# Mutating a minibinder against a YceI-like protein

The target is a lipid/polyisoprenoid-binding YceI-like domain-containing protein from Rhodobacterales.

Target sequence: MKLLFKTITIASAFVAGPVLAADWTLNPDTSHLAYGTVKIDDVGEVNSFTNLSGHVSDDGKVTIDIDLSSVETNIDIRNERMIEYVFRKASRATLTAEIDMDEVTKLDVGASNTFEVDAKLALAGTEVEFHTGMFILRLADDAVMVSTNDMVFISTEDAGVSAGVDKLMELAQLPSITRTVPVTARLMFSLDS

Starting binder sequence: SEELERQIQEVTAKIKSLQRQLAEVIAKGSSPKNEEERADIEDKLHNARDHLKVLLRRRRALQ

Co-folded model of the target and the binder:
Amino acid sequence: MKLLFKTITIASAFVAGPVLAADWTLNPDTSHLAYGTVKIDDVGEVNSFTNLSGHVSDDGKVTIDIDLSSVETNIDIRNERMIEYVFRKASRATLTAEIDMDEVTKLDVGASNTFEVDAKLALAGTEVEFHTGMFILRLADDAVMVSTNDMVFISTEDAGVSAGVDKLMELAQLPSITRTVPVTARLMFSLDS
Amino acid sequence: SEELERQIQEVTAKIKSLQRQLAEVIAKGSSPKNEEERADIEDKLHNARDHLKVLLRRRRALQ
């Protein structure tokens, strides 16, 4: 009596849905953008914007939108005057950059690095270009933190806001406000699903 | 210096003037216009006090 083993070859074709390279989205709740002012040559103050959004495409195109009405100087009348005279009631500023996505994808969880970026800031009808180093930390497979490695300095003249700053000085009866603005950011991104 | 002492005297006089203006606005009572005027004077007063503080620090550094 011969036992016949039938080998059943099951060819399983797994139809995976389309695998799209995913984009990254800024988490506004854990991101922070700050800028400094120095009044009277000696008195430093920290200001922020409380409403950010942002996107990074899988090919490394970065767009960050800043809601200019969300400016926070800790003085309500100054917030109003920033909006009216400095931002001239513009609703947003837009930062754009292109990055090498290898700076992100090469990082294992818990790894960090620095990279250089060229960026453009569109603010109230003027565009400012700047170069800065960025720090990146891979928090998880689907999360990164990116921060300015140092400060970025923005000239009020280059940004086209010096006349607005002159108006703030007049209204506040200040003898001086610095015309070079330090900027820092901590940006949290999540990988789109 | 003579310029530093002049600035200290000028800012001190401004603080006194702003204190009088603040008292006058408070006496008008509360309204949206009066609250805006009060906020403006309080901001100017805060800045003048910071200015005096800076000038006094500079004077001490020269002694």

All structures and changes in binding described here are computed, not measured.

## L18Y and D43Q

The mutant carrying L18Y and D43Q is a far poorer predicted binder than the starting design. In the binder's first helix, L18 has no lasting contact with the target, and tyrosine only grazes target Q173. In the second helix, Q43 rests against target I77 as aspartate did and forms a hydrogen bond to target R81. Elsewhere, binder D50 stops packing against target K39. These modest shifts do not explain so large a drop. The starting design remains the best design so far.

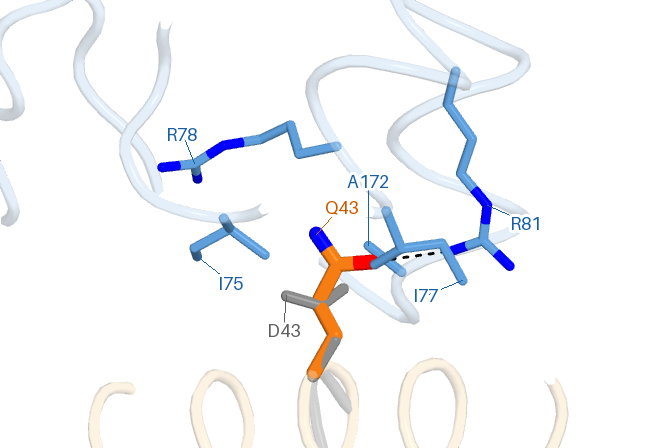
Binder mutation D43Q near target I77 and R81, with the old side chain in gray, the new one in orange and target residues in blue. In every panel, a dashed line is a polar contact in that particular model; the text counts only contacts that most of the models share.

## K44F and H51Y

With K44F and H51Y, both in the second helix, predicted affinity falls sharply. Originally, binder K44 lies against target Q173, and binder H51 against target I40 and P175. The mutant cannot be placed reliably on the target, so its new contacts are unknown. Both replacements add ring bulk, which may be hard to accommodate.

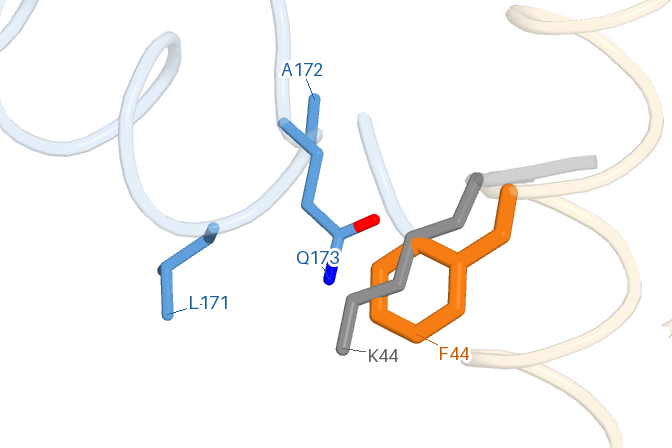
Binder mutation K44F beside target L171, A172 and Q173.

## N47H and R58Q

Together, N47H and R58Q are predicted to weaken binding greatly. Binder N47, midway along the second helix, hydrogen-bonds to target K39 and the backbone of target A172 while nestling against target L174. Binder R58, farther along, forms salt bridges with target D41 and D42. The mutant's position is uncertain. Histidine may not reproduce the hydrogen-bond geometry of asparagine, and glutamine lacks arginine's charge, but the two effects cannot be separated.

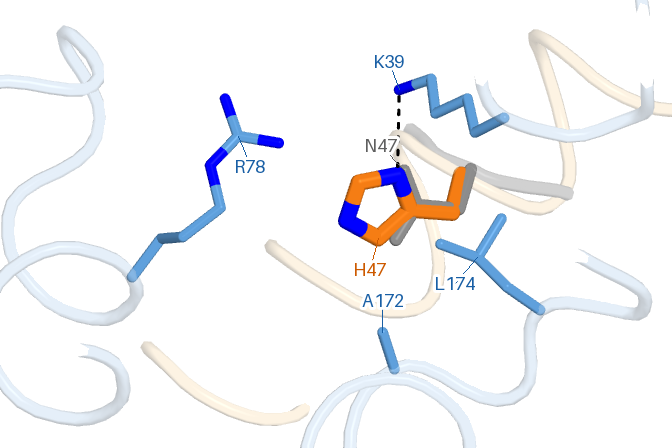
Binder mutation N47H among target K39, R78, A172 and L174.

## D40Q and N47F

The predicted effect of D40Q with N47F is strongly negative. Binder D40, in the second helix, normally forms a salt bridge with target R81, which neutral glutamine cannot do. Phenylalanine at binder position 47 has no side-chain group to replace the hydrogen bonds to target K39 and A172. No dependable model of the complex emerges, so these are explanations from chemistry alone.

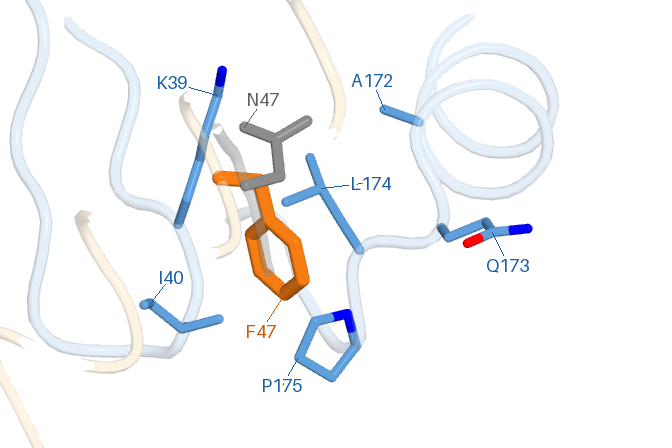
Binder mutation N47F with target K39, I40 and A172 to P175.

## K44V and H51Y

Combining K44V with H51Y gives a poorer predicted binder than the best design so far. Binder V44 touches target A172 as well as Q173, and binder Y51 keeps histidine's contacts with target I40 and P175. Farther away, binder R58 loses its salt bridge to target D41, which may contribute to the decline. The earlier mutant with K44F also carries H51Y and fares worse, suggesting that valine is easier to accommodate than phenylalanine at position 44.

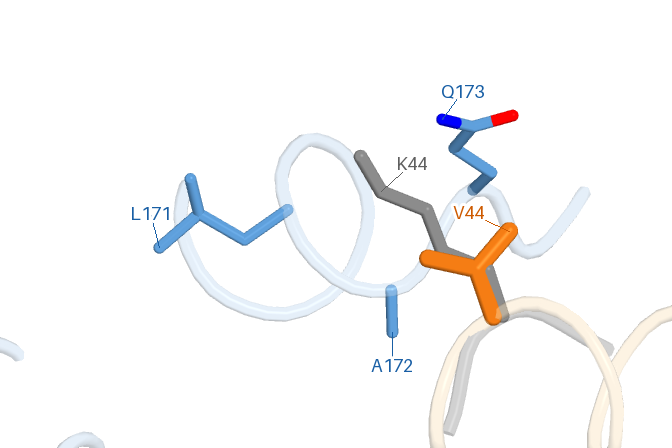
Binder mutation K44V beside target L171, A172 and Q173.

## D40S and N47Q

Predicted affinity drops steeply with D40S and N47Q. Serine at binder position 40 removes the charge that pairs with target R81. Glutamine at binder position 47 keeps the amide but adds a methylene group, which could misalign it with target K39 and the A172 backbone. How this mutant sits on the target is unresolved, and either mutation could be responsible.

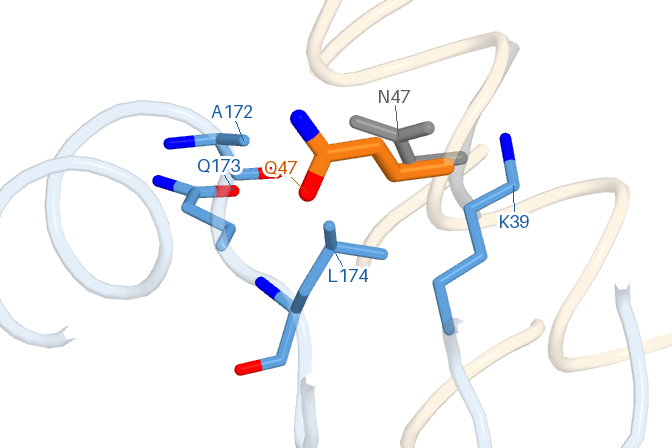
Binder mutation N47Q, laid onto the earlier design's pose, near target K39, A172, Q173 and L174.

## A39G and D50E

The pair A39G and D50E is predicted to weaken binding substantially. Binder position 39, in the second helix, only brushes target I77 as either alanine or glycine, although glycine tends to destabilize helices. Binder D50 both leans against target K39 and forms a salt bridge with it. The longer glutamate keeps the bridge but packs against target V43 instead, and its charge comes close to that of target E45. Repulsion there and a looser helix are both plausible costs.

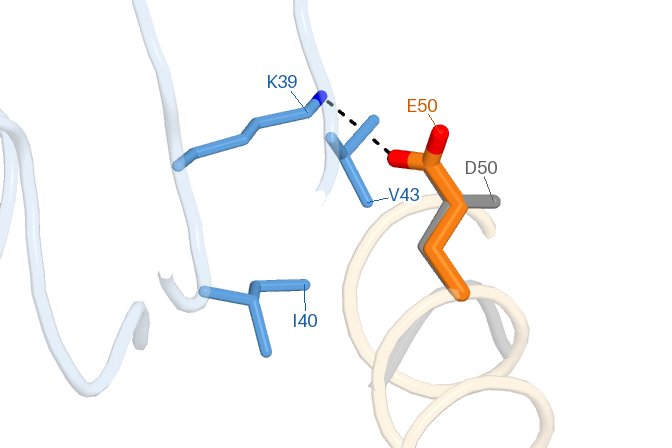
Binder mutation D50E near target K39, I40 and V43.

## H46W and V54R

H46W and V54R make a much poorer predicted binder. Both sit in the second helix, where H46 makes only glancing contact with target K39 and V54 fits against target I40 and D42. The mutant has no trustworthy placement. Arginine might seem a good partner for D42, but a long, charged side chain may be a poor substitute for valine beside the nonpolar I40. The bulky tryptophan could also interfere.

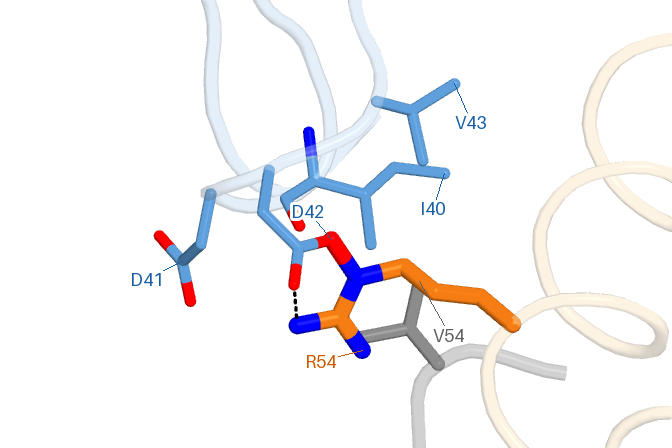
Binder mutation V54R beside target I40, D41, D42 and V43.

## H51I and R57K

Predicted affinity rises with H51I and R57K. Binder I51 contacts target I40 and P175 just as histidine did, and its hydrocarbon side chain is plausibly a better match for these nonpolar partners. Late in the second helix, binder R57 scarcely reaches target D42, whereas K57 lies against it and forms a salt bridge. Neighboring binder R58 gives up its bridges to target D41 and D42, so these are apparently dispensable in this setting. Neither mutation can be credited alone. Both are carried forward, and this mutant becomes the best design so far.

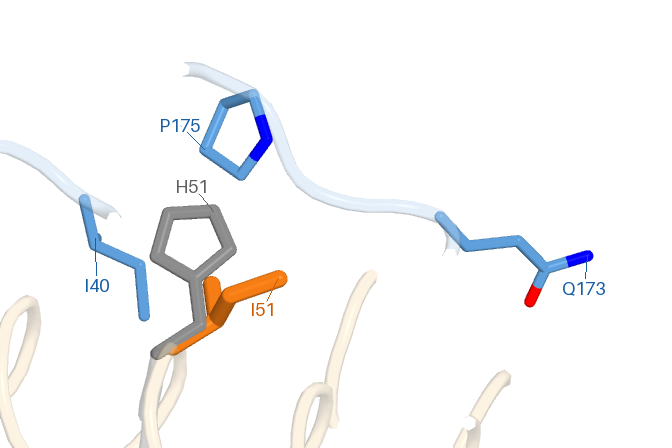
Binder mutation H51I near target I40, Q173 and P175.

## E36D and K57D

Against the new best design so far, E36D and K57D have a negative predicted effect. Binder E36, early in the second helix, just reaches target I77, and the shorter aspartate has no stable contact. Reversing the charge at binder position 57 removes both the packing and the salt bridge with target D42, as expected of two acids. Binder R58 regains a bridge to D42, but this does not appear to compensate.

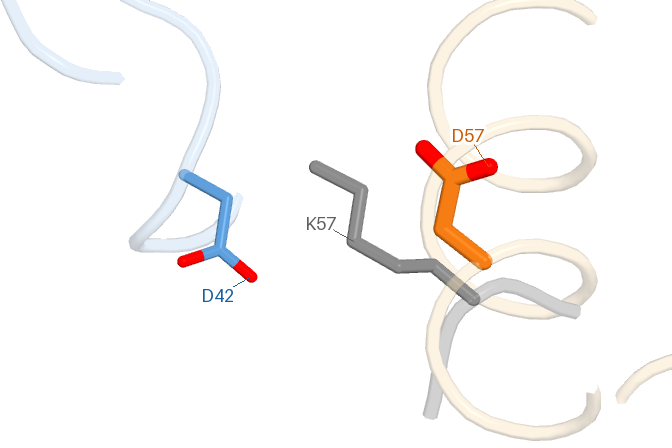
Binder mutation K57D with target D42.

## L18I and R58L

The mutant with L18I and R58L is predicted to bind more weakly than the best design so far. Binder I18 gains a faint contact with target Q173. Binder R58, which now only skims target I40 and D41, becomes a leucine with no persistent partner. Such marginal contacts explain little, though losing a positive charge near the target's acidic D41 and D42 may matter.

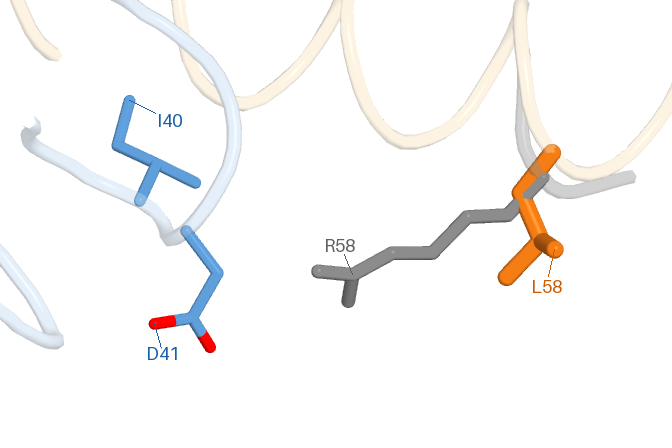
Binder mutation R58L near target I40 and D41.

## N47E and D50Q

With N47E and D50Q, predicted affinity falls a long way. Binder E47 lies against target K39 and L174 and forms salt bridges with target K39 and R78, but the hydrogen bond to the target A172 backbone is gone. Binder Q50 trades aspartate's salt bridge with target K39 for a hydrogen bond and, like glutamate earlier, reaches target V43. New salt bridges do not guarantee an improvement: the shorter original side chains probably fit this site more precisely.

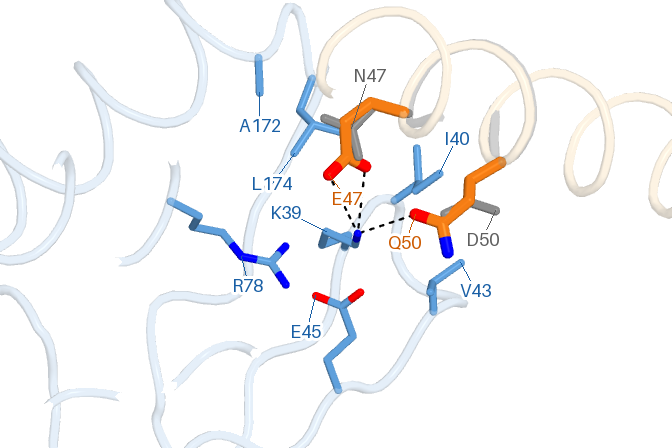
Binder mutations N47E and D50Q among target K39, V43, E45, R78, A172 and L174.

## I51M and V54K

I51M and V54K have a large negative effect on predicted binding. Binder I51 and V54 together cover target I40, with I51 also touching target P175 and V54 target D42. The mutant's arrangement on the target cannot be established. Methionine is nonpolar but more flexible than isoleucine, while lysine, like arginine before it, puts a long, charged chain in valine's place. Either could disturb the packing around I40.

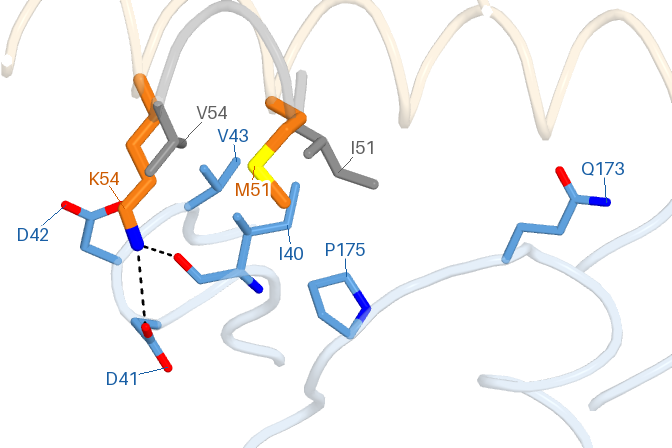
Binder mutations V54K and I51M near target I40, D42 and P175.

## K44G and R58Q

A far poorer predicted binder results from K44G and R58Q. Glycine removes the binder side chain that rests against target Q173 and may also loosen the second helix. Binder Q58 loses arginine's charge and its light contact with target I40 and D41. Neither new residue engages the target consistently, and their shares of the loss are unknown.

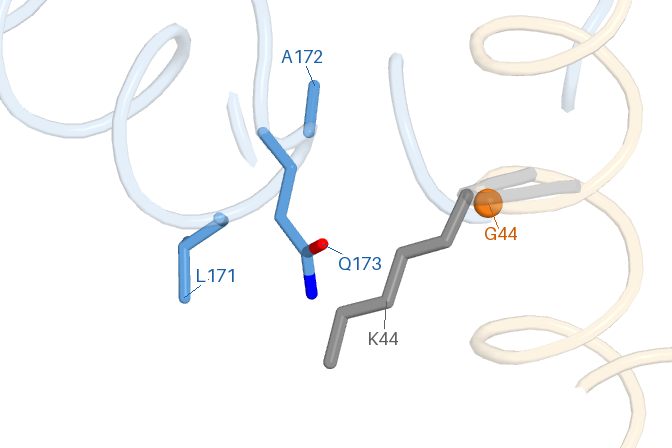
Binder mutation K44G beside target L171, A172 and Q173.

## K14Y and K44N

K14Y and K44N are predicted to weaken binding severely. Both binder lysines meet target Q173, K14 lightly from the first helix and K44 more closely from the second. The mutant yields no reliable complex. Every replacement tried at position 44 accompanies a decline, hinting that lysine's long, flexible chain suits this spot, although each comes with a second mutation.

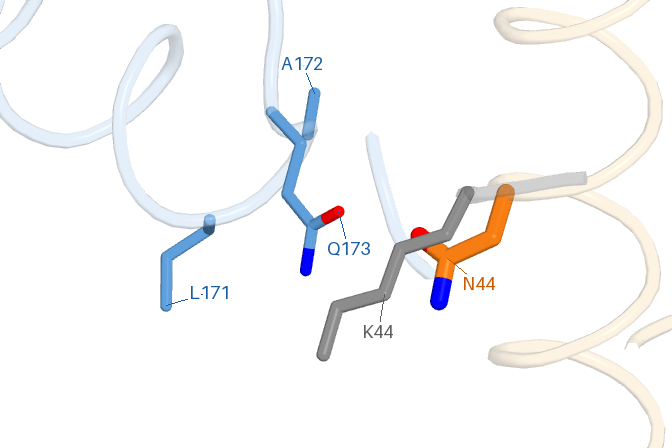
Binder mutation K44N beside target L171, A172 and Q173.

## K14H and E36Y

K14H and E36Y give a better predicted binder than the best design so far. Binder H14 turns lysine's slight contact with target Q173 into a hydrogen bond. Binder Y36 lies against target I77, which glutamate hardly reached, and hydrogen-bonds to target R81. Tyrosine plausibly suits this site because it combines a ring for packing with a polar hydroxyl. A salt bridge between binder D43 and target R81 is lost, while the one from binder D40 remains. The gain belongs to the pair, and both mutations are kept.

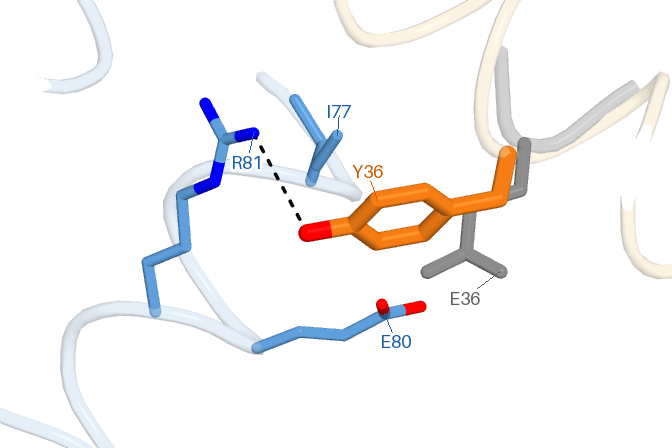
Binder mutation E36Y near target I77, E80 and R81.

## The final design

The best design overall carries K14H, E36Y, H51I and R57K. It is a far better predicted binder than the starting design, and its interface is modelled with confidence.

Final binder sequence: SEELERQIQEVTAHIKSLQRQLAEVIAKGSSPKNEYERADIEDKLHNARDILKVLLKRRRALQ

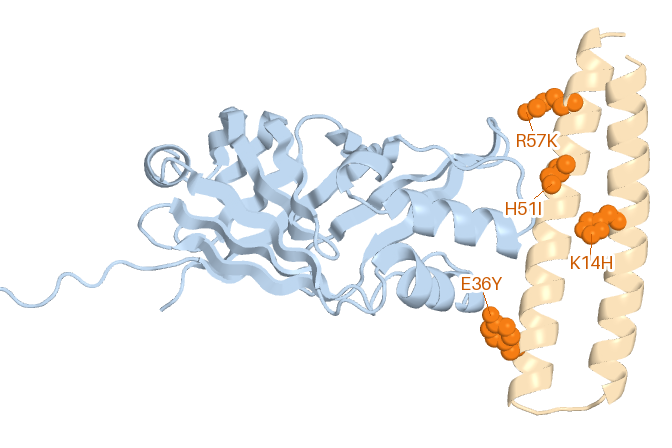
The whole final complex, with the target in pale blue, the binder in pale orange and side chains that differ from the start as orange spheres.

## What the predictions favor

The binder's second helix carries most of the interface. At its center, the predictions favor short polar side chains: N47 to link target K39 with the A172 backbone, and D50 to pair with target K39. Beside them, they favor branched nonpolar residues, I51 and V54, over the target's I40 and P175 patch, and a positive K57 facing target D42.

Toward the start of that helix, the preferred arrangement has binder Y36, A39 and D43 against target I77, with Y36 hydrogen-bonding to target R81 and an acidic D40 balancing its charge. Target Q173 is met by binder K44 and by a hydrogen bond from H14 in the first helix.

Because the mutations come in pairs, these preferences are inferences. The predictions argue against larger side chains at binder positions 47 and 50, long charged ones at 54, an acid at 57, glycine within the second helix, and giving up the charges of D40, K44 or R58.